The target is a NUMOD4 domain-containing protein from bacteria, possibly one domain of a longer chain. The binder is a nanobody, a single antibody domain that grips with three loops: CDR1, CDR2 and CDR3. Structures and binding effects alike are computed here; nothing has been measured.

Target sequence: MEVKDWENLVLNTEVGSHCFFTLIDDKDISRGYAQIRRAKHFGYNICFTRLYGNKFYFEKIEEGRTQQYINRRK

Starting nanobody: QVQLVESGGGLVQAGGSLRLSCAASESIRSFYTIGWFRQAPGPEREFVATINIKNDIEYYRNSVKGRFTISRDNAKNTVYLQMNNMKPEDTAVYYCAASRTPGRLSEKNFAYWGQGTQVTVSS

A model of the two together, with the target as the first chain:
Amino acid sequence: MEVKDWENLVLNTEVGSHCFFTLIDDKDISRGYAQIRRAKHFGYNICFTRLYGNKFYFEKIEEGRTQQYINRRK
Amino acid sequence: QVQLVESGGGLVQAGGSLRLSCAASESIRSFYTIGWFRQAPGPEREFVATINIKNDIEYYRNSVKGRFTISRDNAKNTVYLQMNNMKPEDTAVYYCAASRTPGRLSEKNFAYWGQGTQVTVSS
């Protein structure tokens, strides 16, 4: 998953909604943690956790500062 | 020319199930996102469910989550919407829609549309 795919996940998951998905390799997993950390820096409240193997859980609990996140400003 | 053709609409009683199909005239792998919008009486088509073709992440409107399931068959170039435990509020024209680019799940960010299929849920 590229940066734009992680942004799409953060932006398009409705608040109070969750999803499951697979991350195939360690670079995608590391990028995922980094991209979720950046989303949290812009105020998104997200639960992102590894369940088992390559299966991950994503939940959007609270919307962040979406305009700043899209523009990549602090 | 991309064509999206919906089928499977109709009349169903509340609590019933219906399955919609969207056949694409080309490989659905050419899209970034494909799925379903609906239009009830009112000005806008609302997002219902979409699937990202590259990563298989499914997005659902909260009001249909747990009741509706999106799926795909790449070999048939077809996307499905399984609608269970249907409610009168699900009554709408359902549209298949697709985009080749990332974007918000709103009508204006989708370039490809079907003609729509009527779904009516009676009480």
């Amino acid at each position: 998953m590229e940066v734009k795919d992680w942004e799409n996940l953060v932006l398009n998951t409705e608040v109070g909604s969750h999803c499951f998905f697979t991350l195939i390799d360690d670079k995608d997993i590391s990028r995922g943690y980094a991209q979720i950390r950046r989303a949290k820096h812009f105020g998104y409240n997200i639960c992102f956790t590894r369940l088992y193997g390559n299966k991950f859980y994503f939940e959007k609990i609270e919307e962040g500062r979406t305009q700043q996140y899209i523009n990549r400003r602090k | 020319q991309v064509q999206l053709v919906e089928s499977g609409g109709g009349l169903v009683q509340a609590g019933g199930s219906l399955r919609l199909s969207c056949a694409a005239s080309e490989s659905i792998r050419s899209f970034y996102t494909i799925g379903w919008f609906r239009q009830a009486p009112g000005p806008e088509r609302e997002f219902v469910a979409t699937i990202n073709i590259k990563n298989d992440i499914e997005y659902y409107r909260n009001s249909v989550k747990g009741r509706f399931t999106i799926s795909r068959d790449n070999a048939k170039n077809t996307v499905y919407l399984q609608m269970n435990n249907m409610k009168p509020e699900d009554t709408a024209v359902y549209y298949c829609a697709a985009s080749r680019t990332p974007g918000r799940l709103s009508e204006k960010n989708f370039a490809y549309w079907g003609q729509g299929t009527q779904v009516t849920v009676s009480s």

Both chains are numbered sequentially from their first residue. In the starting model, CDR2 and the framework just after it do much of the holding. I57 packs against the target's M1, L9 and F21, Y59 reaches N8, L9 and N12, and N62 and K65 meet the stretch from E14 to H18. CDR3 covers L11 and N12, while Y32 in CDR1 hydrogen-bonds to D5. Each round changes one binder residue in the parent sequence, the best design so far.

## Round 1: L105S

L105 sits in CDR3, where its backbone hydrogen-bonds to the target's N12 and its side chain packs on the same residue. The mutation swaps a bulky, greasy side chain for a small, polar one.

Here is the call for L105S: predicted binding is down. The starting design remains the parent. S105 hydrogen-bonds to the target's E14 instead, and the whole pose differs. One new polar contact probably doesn't make up for the lost packing and backbone bond at N12.

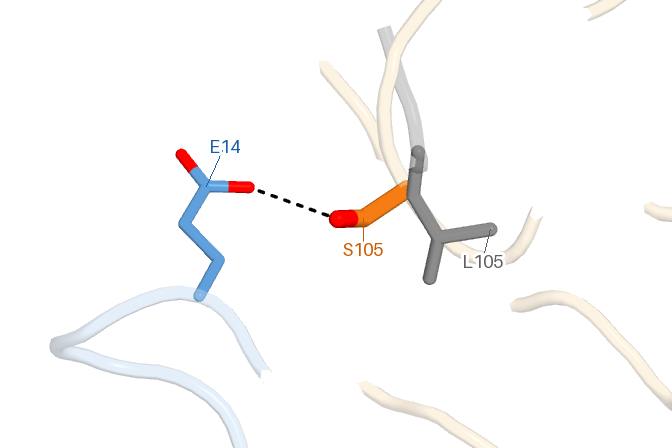
Close-up of L105S, with the old side chain in gray, the new one in orange and the target's E14 in blue; the old binder is laid onto the new pose. Here and below, any dashes link polar atoms that lie close in one sampled model; some don't hold up in repeat predictions, and the text doesn't count them.

## Round 2: N55S

N55, in CDR2, packs on the target's M1. Serine is also polar and uncharged, but shorter.

It is the N55S variant whose binding is modelled here, and that binding is weaker than the parent's. The parent stays as it was. S55 still touches M1, and nearby Y59 even gains a hydrogen bond to the backbone of L9. The smaller side chain may simply cover less of the target, though the contacts don't show a clear loss.

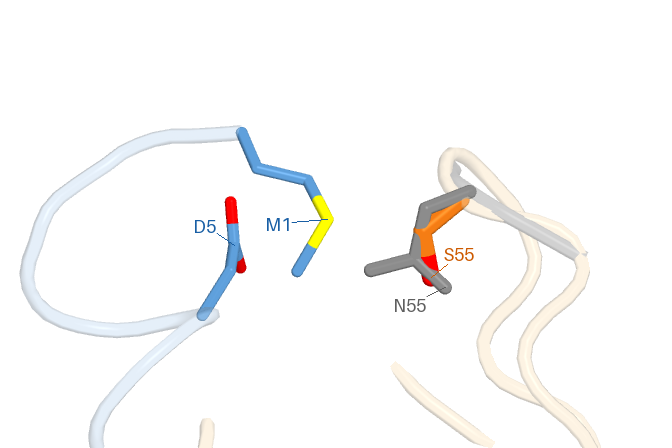
Close-up of N55S beside the target's M1 and D5.

## Round 3: E58D

E58 is also in CDR2, between I57 and Y59, and makes only slight contact with the target's C19. Aspartate keeps the negative charge on a side chain one carbon shorter.

Within the binder, the E58D change sharply decreases predicted affinity for the target, so the parent is unchanged. The model no longer settles on a trustworthy arrangement of the two proteins, which leaves no new contacts to interpret. Such slight contact at the old residue doesn't explain so large a drop.

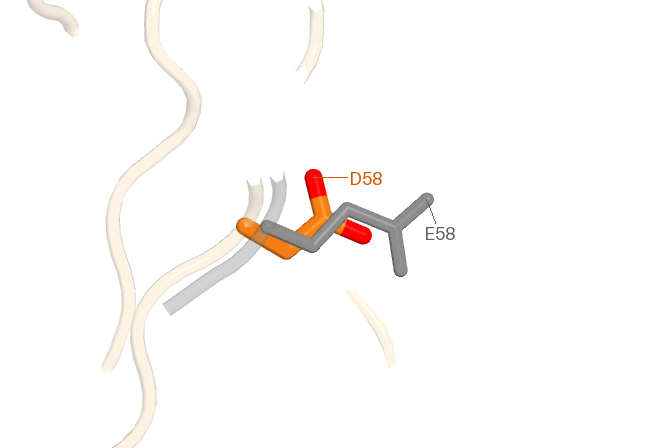
Close-up of E58D, where no target residue is close enough to be drawn.

## Round 4: G103R

G103, in CDR3, has no side chain, but its backbone hydrogen-bonds to the target's N12. Arginine adds a long, positively charged arm.

In silico, the G103R variant's affinity improves over the parent's, and R103 is carried forward. The new residue itself only grazes N12. Instead the pose shifts: I57 and Y59 now pack on C19, and the backbone of E58 pairs with that of F20. The price includes Y32's hydrogen bond to D5 and Y59's packing on N12. The gain may come from this resettling of CDR2 rather than from anything the arginine grips directly.

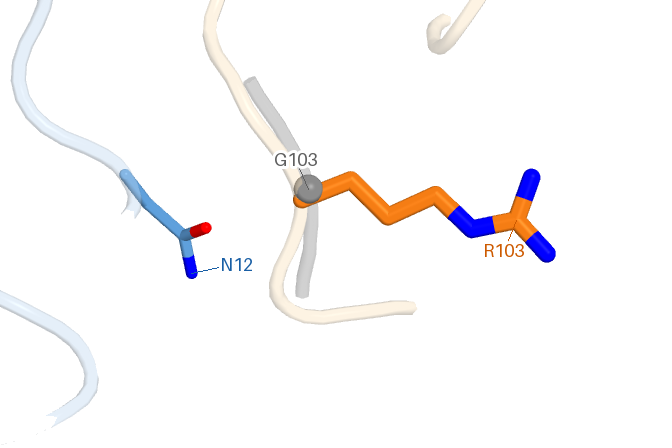
Close-up of G103R beside the target's N12, with the old binder laid onto the new pose.

## Round 5: R104K

Next door in CDR3, R104 is busy. It hydrogen-bonds to the backbone of the target's L11, packs on N12 and E14, and forms salt bridges with E14 and E63, despite sitting near the positive K60. Lysine keeps the charge.

R104K appears inconsequential for predicted binding, and the parent keeps its arginine. K104 holds the packing and the salt bridge with E63, but loses the one with E14 and the bond to L11. Keeping the positive charge and most of the length probably preserves enough.

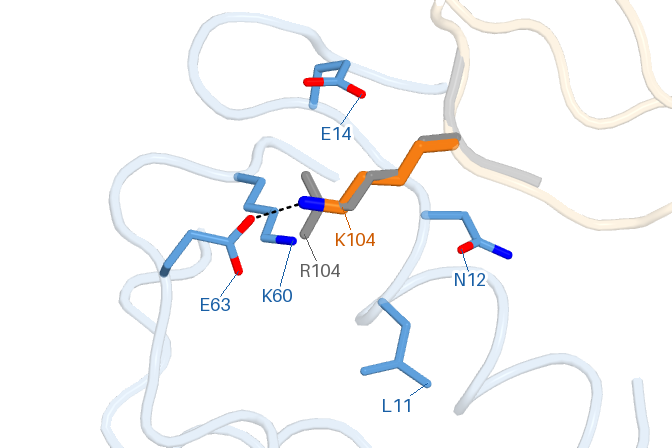
Close-up of R104K beside the target's L11, N12, E14, K60 and E63.

## Round 6: I57T

I57 is the greasy center of CDR2, packing on the target's M1, L9, C19 and F21. Threonine has a similar branched shape but is smaller and more polar.

The complex formed by the target and the binder bearing I57T is predicted to be much looser than the parent's. The isoleucine stays. T57 touches only C19 and F21, and R104 loses its bond to L11 and its salt bridge with E14. A smaller, more polar side chain likely fills this nonpolar pocket poorly.

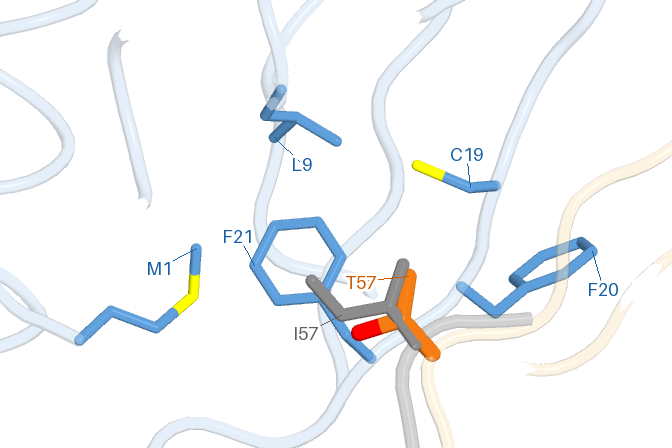
Close-up of I57T beside the target's M1, L9, C19, F20 and F21.

## Round 7: R103F

R103, the arginine brought in earlier, grazes the target's N12. Phenylalanine replaces its flexible, charged arm with a flat aromatic ring.

Here is the call for R103F: predicted binding is down, and by a wide margin. R103 stays in the parent. F103 grazes N12 just as lightly, but neighboring R104 loses its packing on N12 and its salt bridge with E14. Losing a positive charge close to the acidic E14 and E63 may be part of the cause.

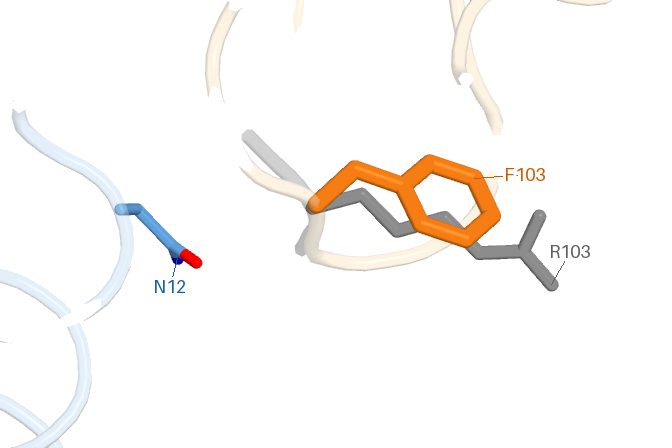
Close-up of R103F beside the target's N12.

## Round 8: L105N

Position 105 comes up again, now in the shifted pose, where L105 only brushes the target's N12 and E14. Asparagine is polar and close to leucine in size.

It is the L105N variant whose binding is assessed by the model, and that binding is stronger than the parent's. N105 joins the parent. Its contacts are as light as before, and R104 even loses its salt bridge with E14, so the contacts don't explain the gain. A polar side chain may be more at ease beside N12 and E14, but serine's earlier result, in a different pose, warns against crediting polarity alone.

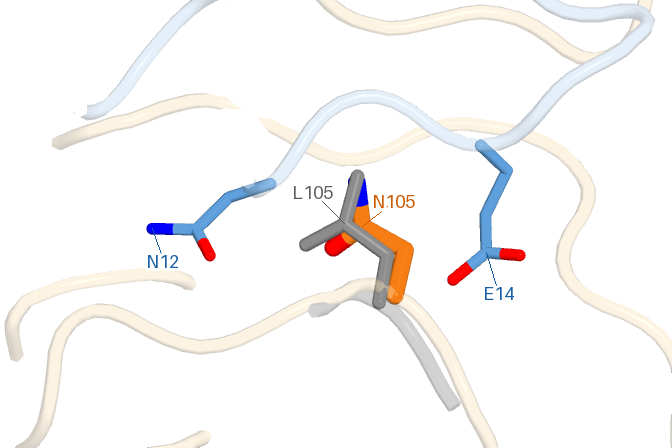
Close-up of L105N beside the target's N12 and E14.

## Round 9: R29L

R29 lies in CDR1 and has no steady contact with the target. Leucine trades its positive charge for a greasy side chain.

Within the binder, the R29L change decreases predicted affinity for the target, and R29 is kept. L29 makes no steady contact either, so the interface offers no explanation.

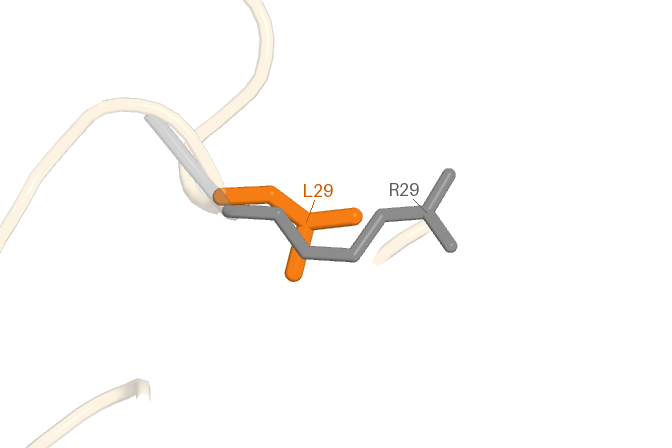
Close-up of R29L, where no target residue is close enough to be drawn.

## Round 10: I57L

Back at I57, still packed on the target's M1, L9, C19 and F21, leucine offers the same number of carbons, branched at a different point.

In silico, the I57L variant's affinity declines steeply relative to the parent's, and the isoleucine remains. L57 packs only on F21. Since leucine is just as nonpolar, the shape of the side chain probably matters here as well as its greasiness.

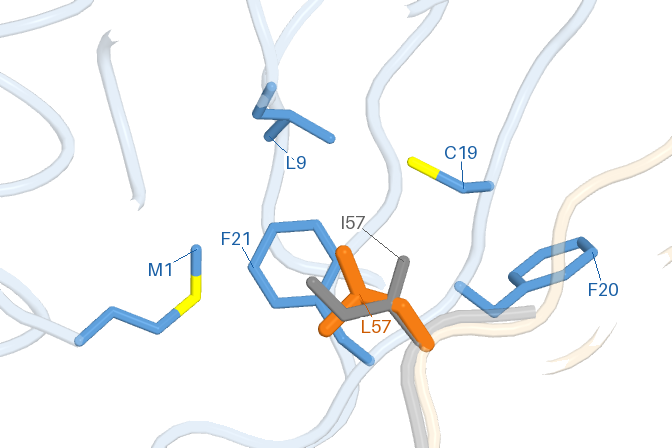
Close-up of I57L beside the target's M1, L9, C19, F20 and F21.

## Round 11: E58P

In the current pose, the backbone of E58 hydrogen-bonds with the backbone of the target's F20. Proline carries a rigid ring and lacks the usual backbone N–H.

E58P appears strongly detrimental to predicted binding, and the parent keeps E58. Once more the model finds no reliable pose. Proline's ring likely disturbs the backbone pairing with F20.

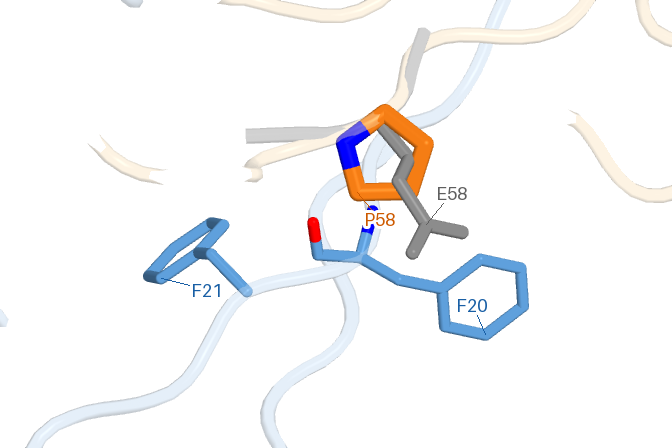
Close-up of E58P beside the target's F20 and F21, with the variant laid onto the earlier design's pose.

## Round 12: R104G

R104 now bonds to the backbone of the target's L11, packs on N12 and E14, and forms a salt bridge with E63. Glycine removes the side chain altogether.

The complex formed by the target and the binder bearing R104G is predicted to be looser than the parent's, so R104 stays. G104 merely grazes N12, and I57 loses its packing on L9. A new salt bridge between the binder's K65 and the target's E59 doesn't seem to compensate for the missing side chain.

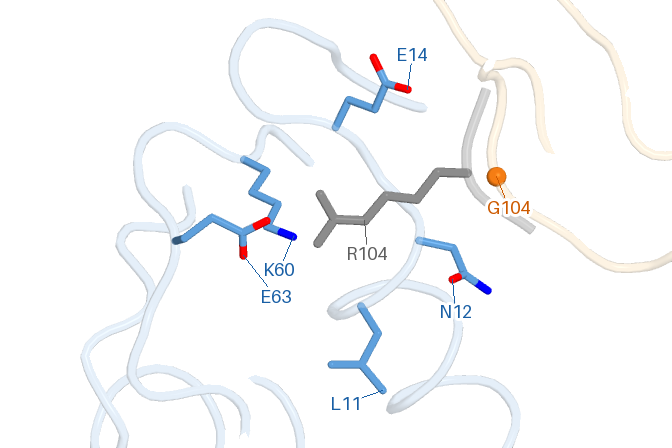
Close-up of R104G beside the target's L11, N12, E14, K60 and E63.

## Round 13: N105E

N105 brushes the target's N12 and E14. Glutamate is slightly longer and brings a negative charge.

Here is the call for N105E: predicted binding is down, and heavily. The parent holds on to N105. On paper E105 gains contacts, packing on T13 and E14 and hydrogen-bonding to S17 and the backbone of E14. But it also places its negative charge close to that of E14, and the likely repulsion may outweigh those gains.

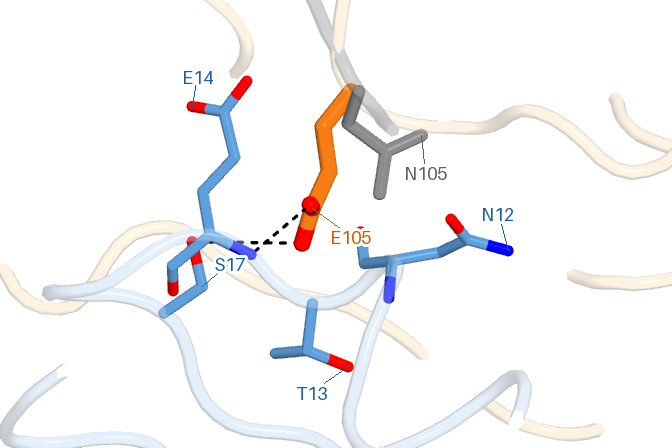
Close-up of N105E beside the target's N12, T13, E14 and S17.

## Round 14: N55L

In the current pose, N55 in CDR2 has no steady contact with the target. Leucine is bulkier and nonpolar.

It is the N55L variant whose binding is modelled here, and that binding is stronger than the parent's. L55 enters the parent. It packs on the target's D5, and R104 regains its salt bridge with E14. The extra bulk probably lets position 55 reach a surface that asparagine left uncovered.

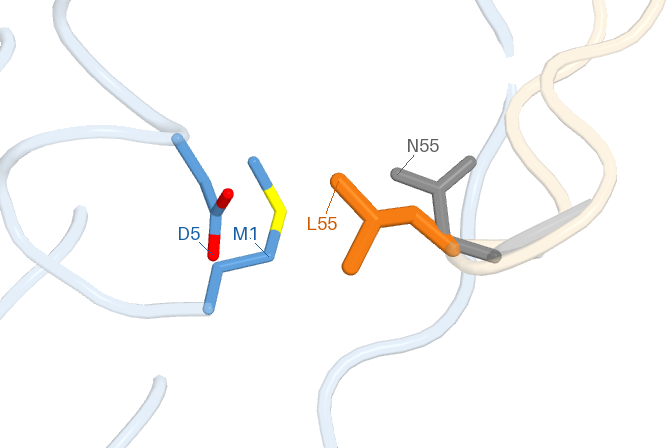
Close-up of N55L beside the target's M1 and D5.

## Round 15: R103K

R103 still only grazes the target's N12. Lysine preserves its positive charge and flexible reach.

Within the binder, the R103K change does not noticeably alter predicted affinity for the target, and R103 stays. K103 grazes N12 in the same way, though R104 loses its salt bridge with E14. Retaining the charge may be what makes this swap tolerable.

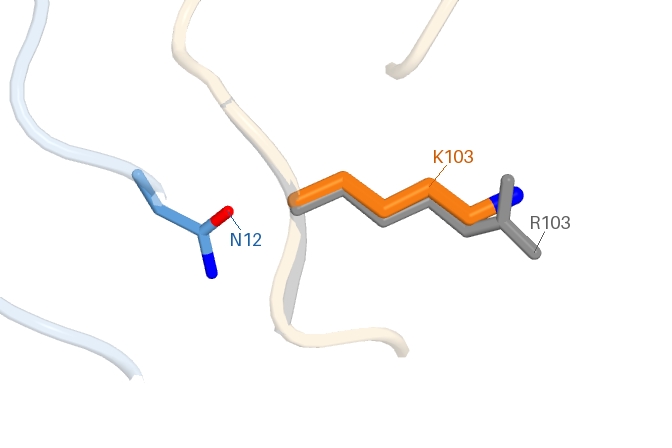
Close-up of R103K beside the target's N12.

## Round 16: R104T

R104 again has its full set of contacts: the backbone of the target's L11, packing on N12 and E14, and salt bridges with E14 and E63. Threonine is shorter and uncharged.

In silico, the R104T variant's affinity is on par with the parent's, which is left unchanged. T104 keeps only the packing on N12 and E14. That packing may count for more than the salt bridges, perhaps because R104 also sits near the positive K60.

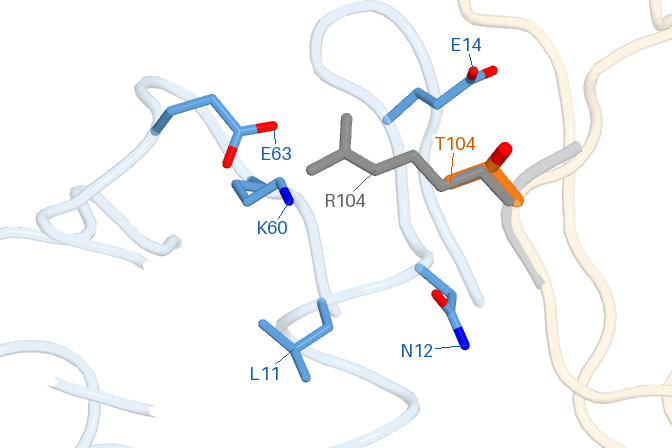
Close-up of R104T beside the target's L11, N12, E14, K60 and E63.

## What this target wants

The best design carries N55L, G103R and L105N, and is predicted to bind far better than the starting nanobody.

Final nanobody: QVQLVESGGGLVQAGGSLRLSCAASESIRSFYTIGWFRQAPGPEREFVATINIKLDIEYYRNSVKGRFTISRDNAKNTVYLQMNNMKPEDTAVYYCAASRTPRRNSEKNFAYWGQGTQVTVSS

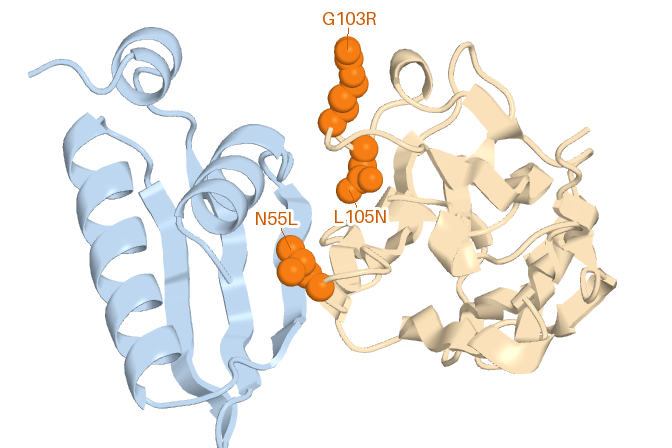
The whole final complex, with the target in pale blue, the binder in pale orange, and the side chains at 55, 103 and 105 as orange spheres.

The predictions favor a binder that lays CDR2 and the framework after it along the target's strand, with the backbones of E58, Y60 and N62 pairing with F20, H18 and G16. Position 57 is the greasy anchor against M1, L9, C19 and F21. It favors isoleucine; both a smaller, more polar side chain and a differently branched one cost a great deal. Position 58 is best left as glutamate, since even aspartate fared badly, for reasons the contacts don't reveal. Position 55 favors bulky, nonpolar leucine over asparagine, and serine did worse than asparagine in the earlier pose.

In CDR3, position 103 favors a long, positive side chain, arginine or lysine, over an aromatic one. Position 104 needs a side chain that can pack on N12 and E14; arginine, lysine and threonine look interchangeable, but glycine does not. Position 105 favors asparagine, though why is unclear, and a negative charge beside E14 is best avoided. R29 is worth keeping despite touching nothing. Y59, Y60, N62 and K65 also line the final interface, but none was varied, so their importance is inferred from contacts alone.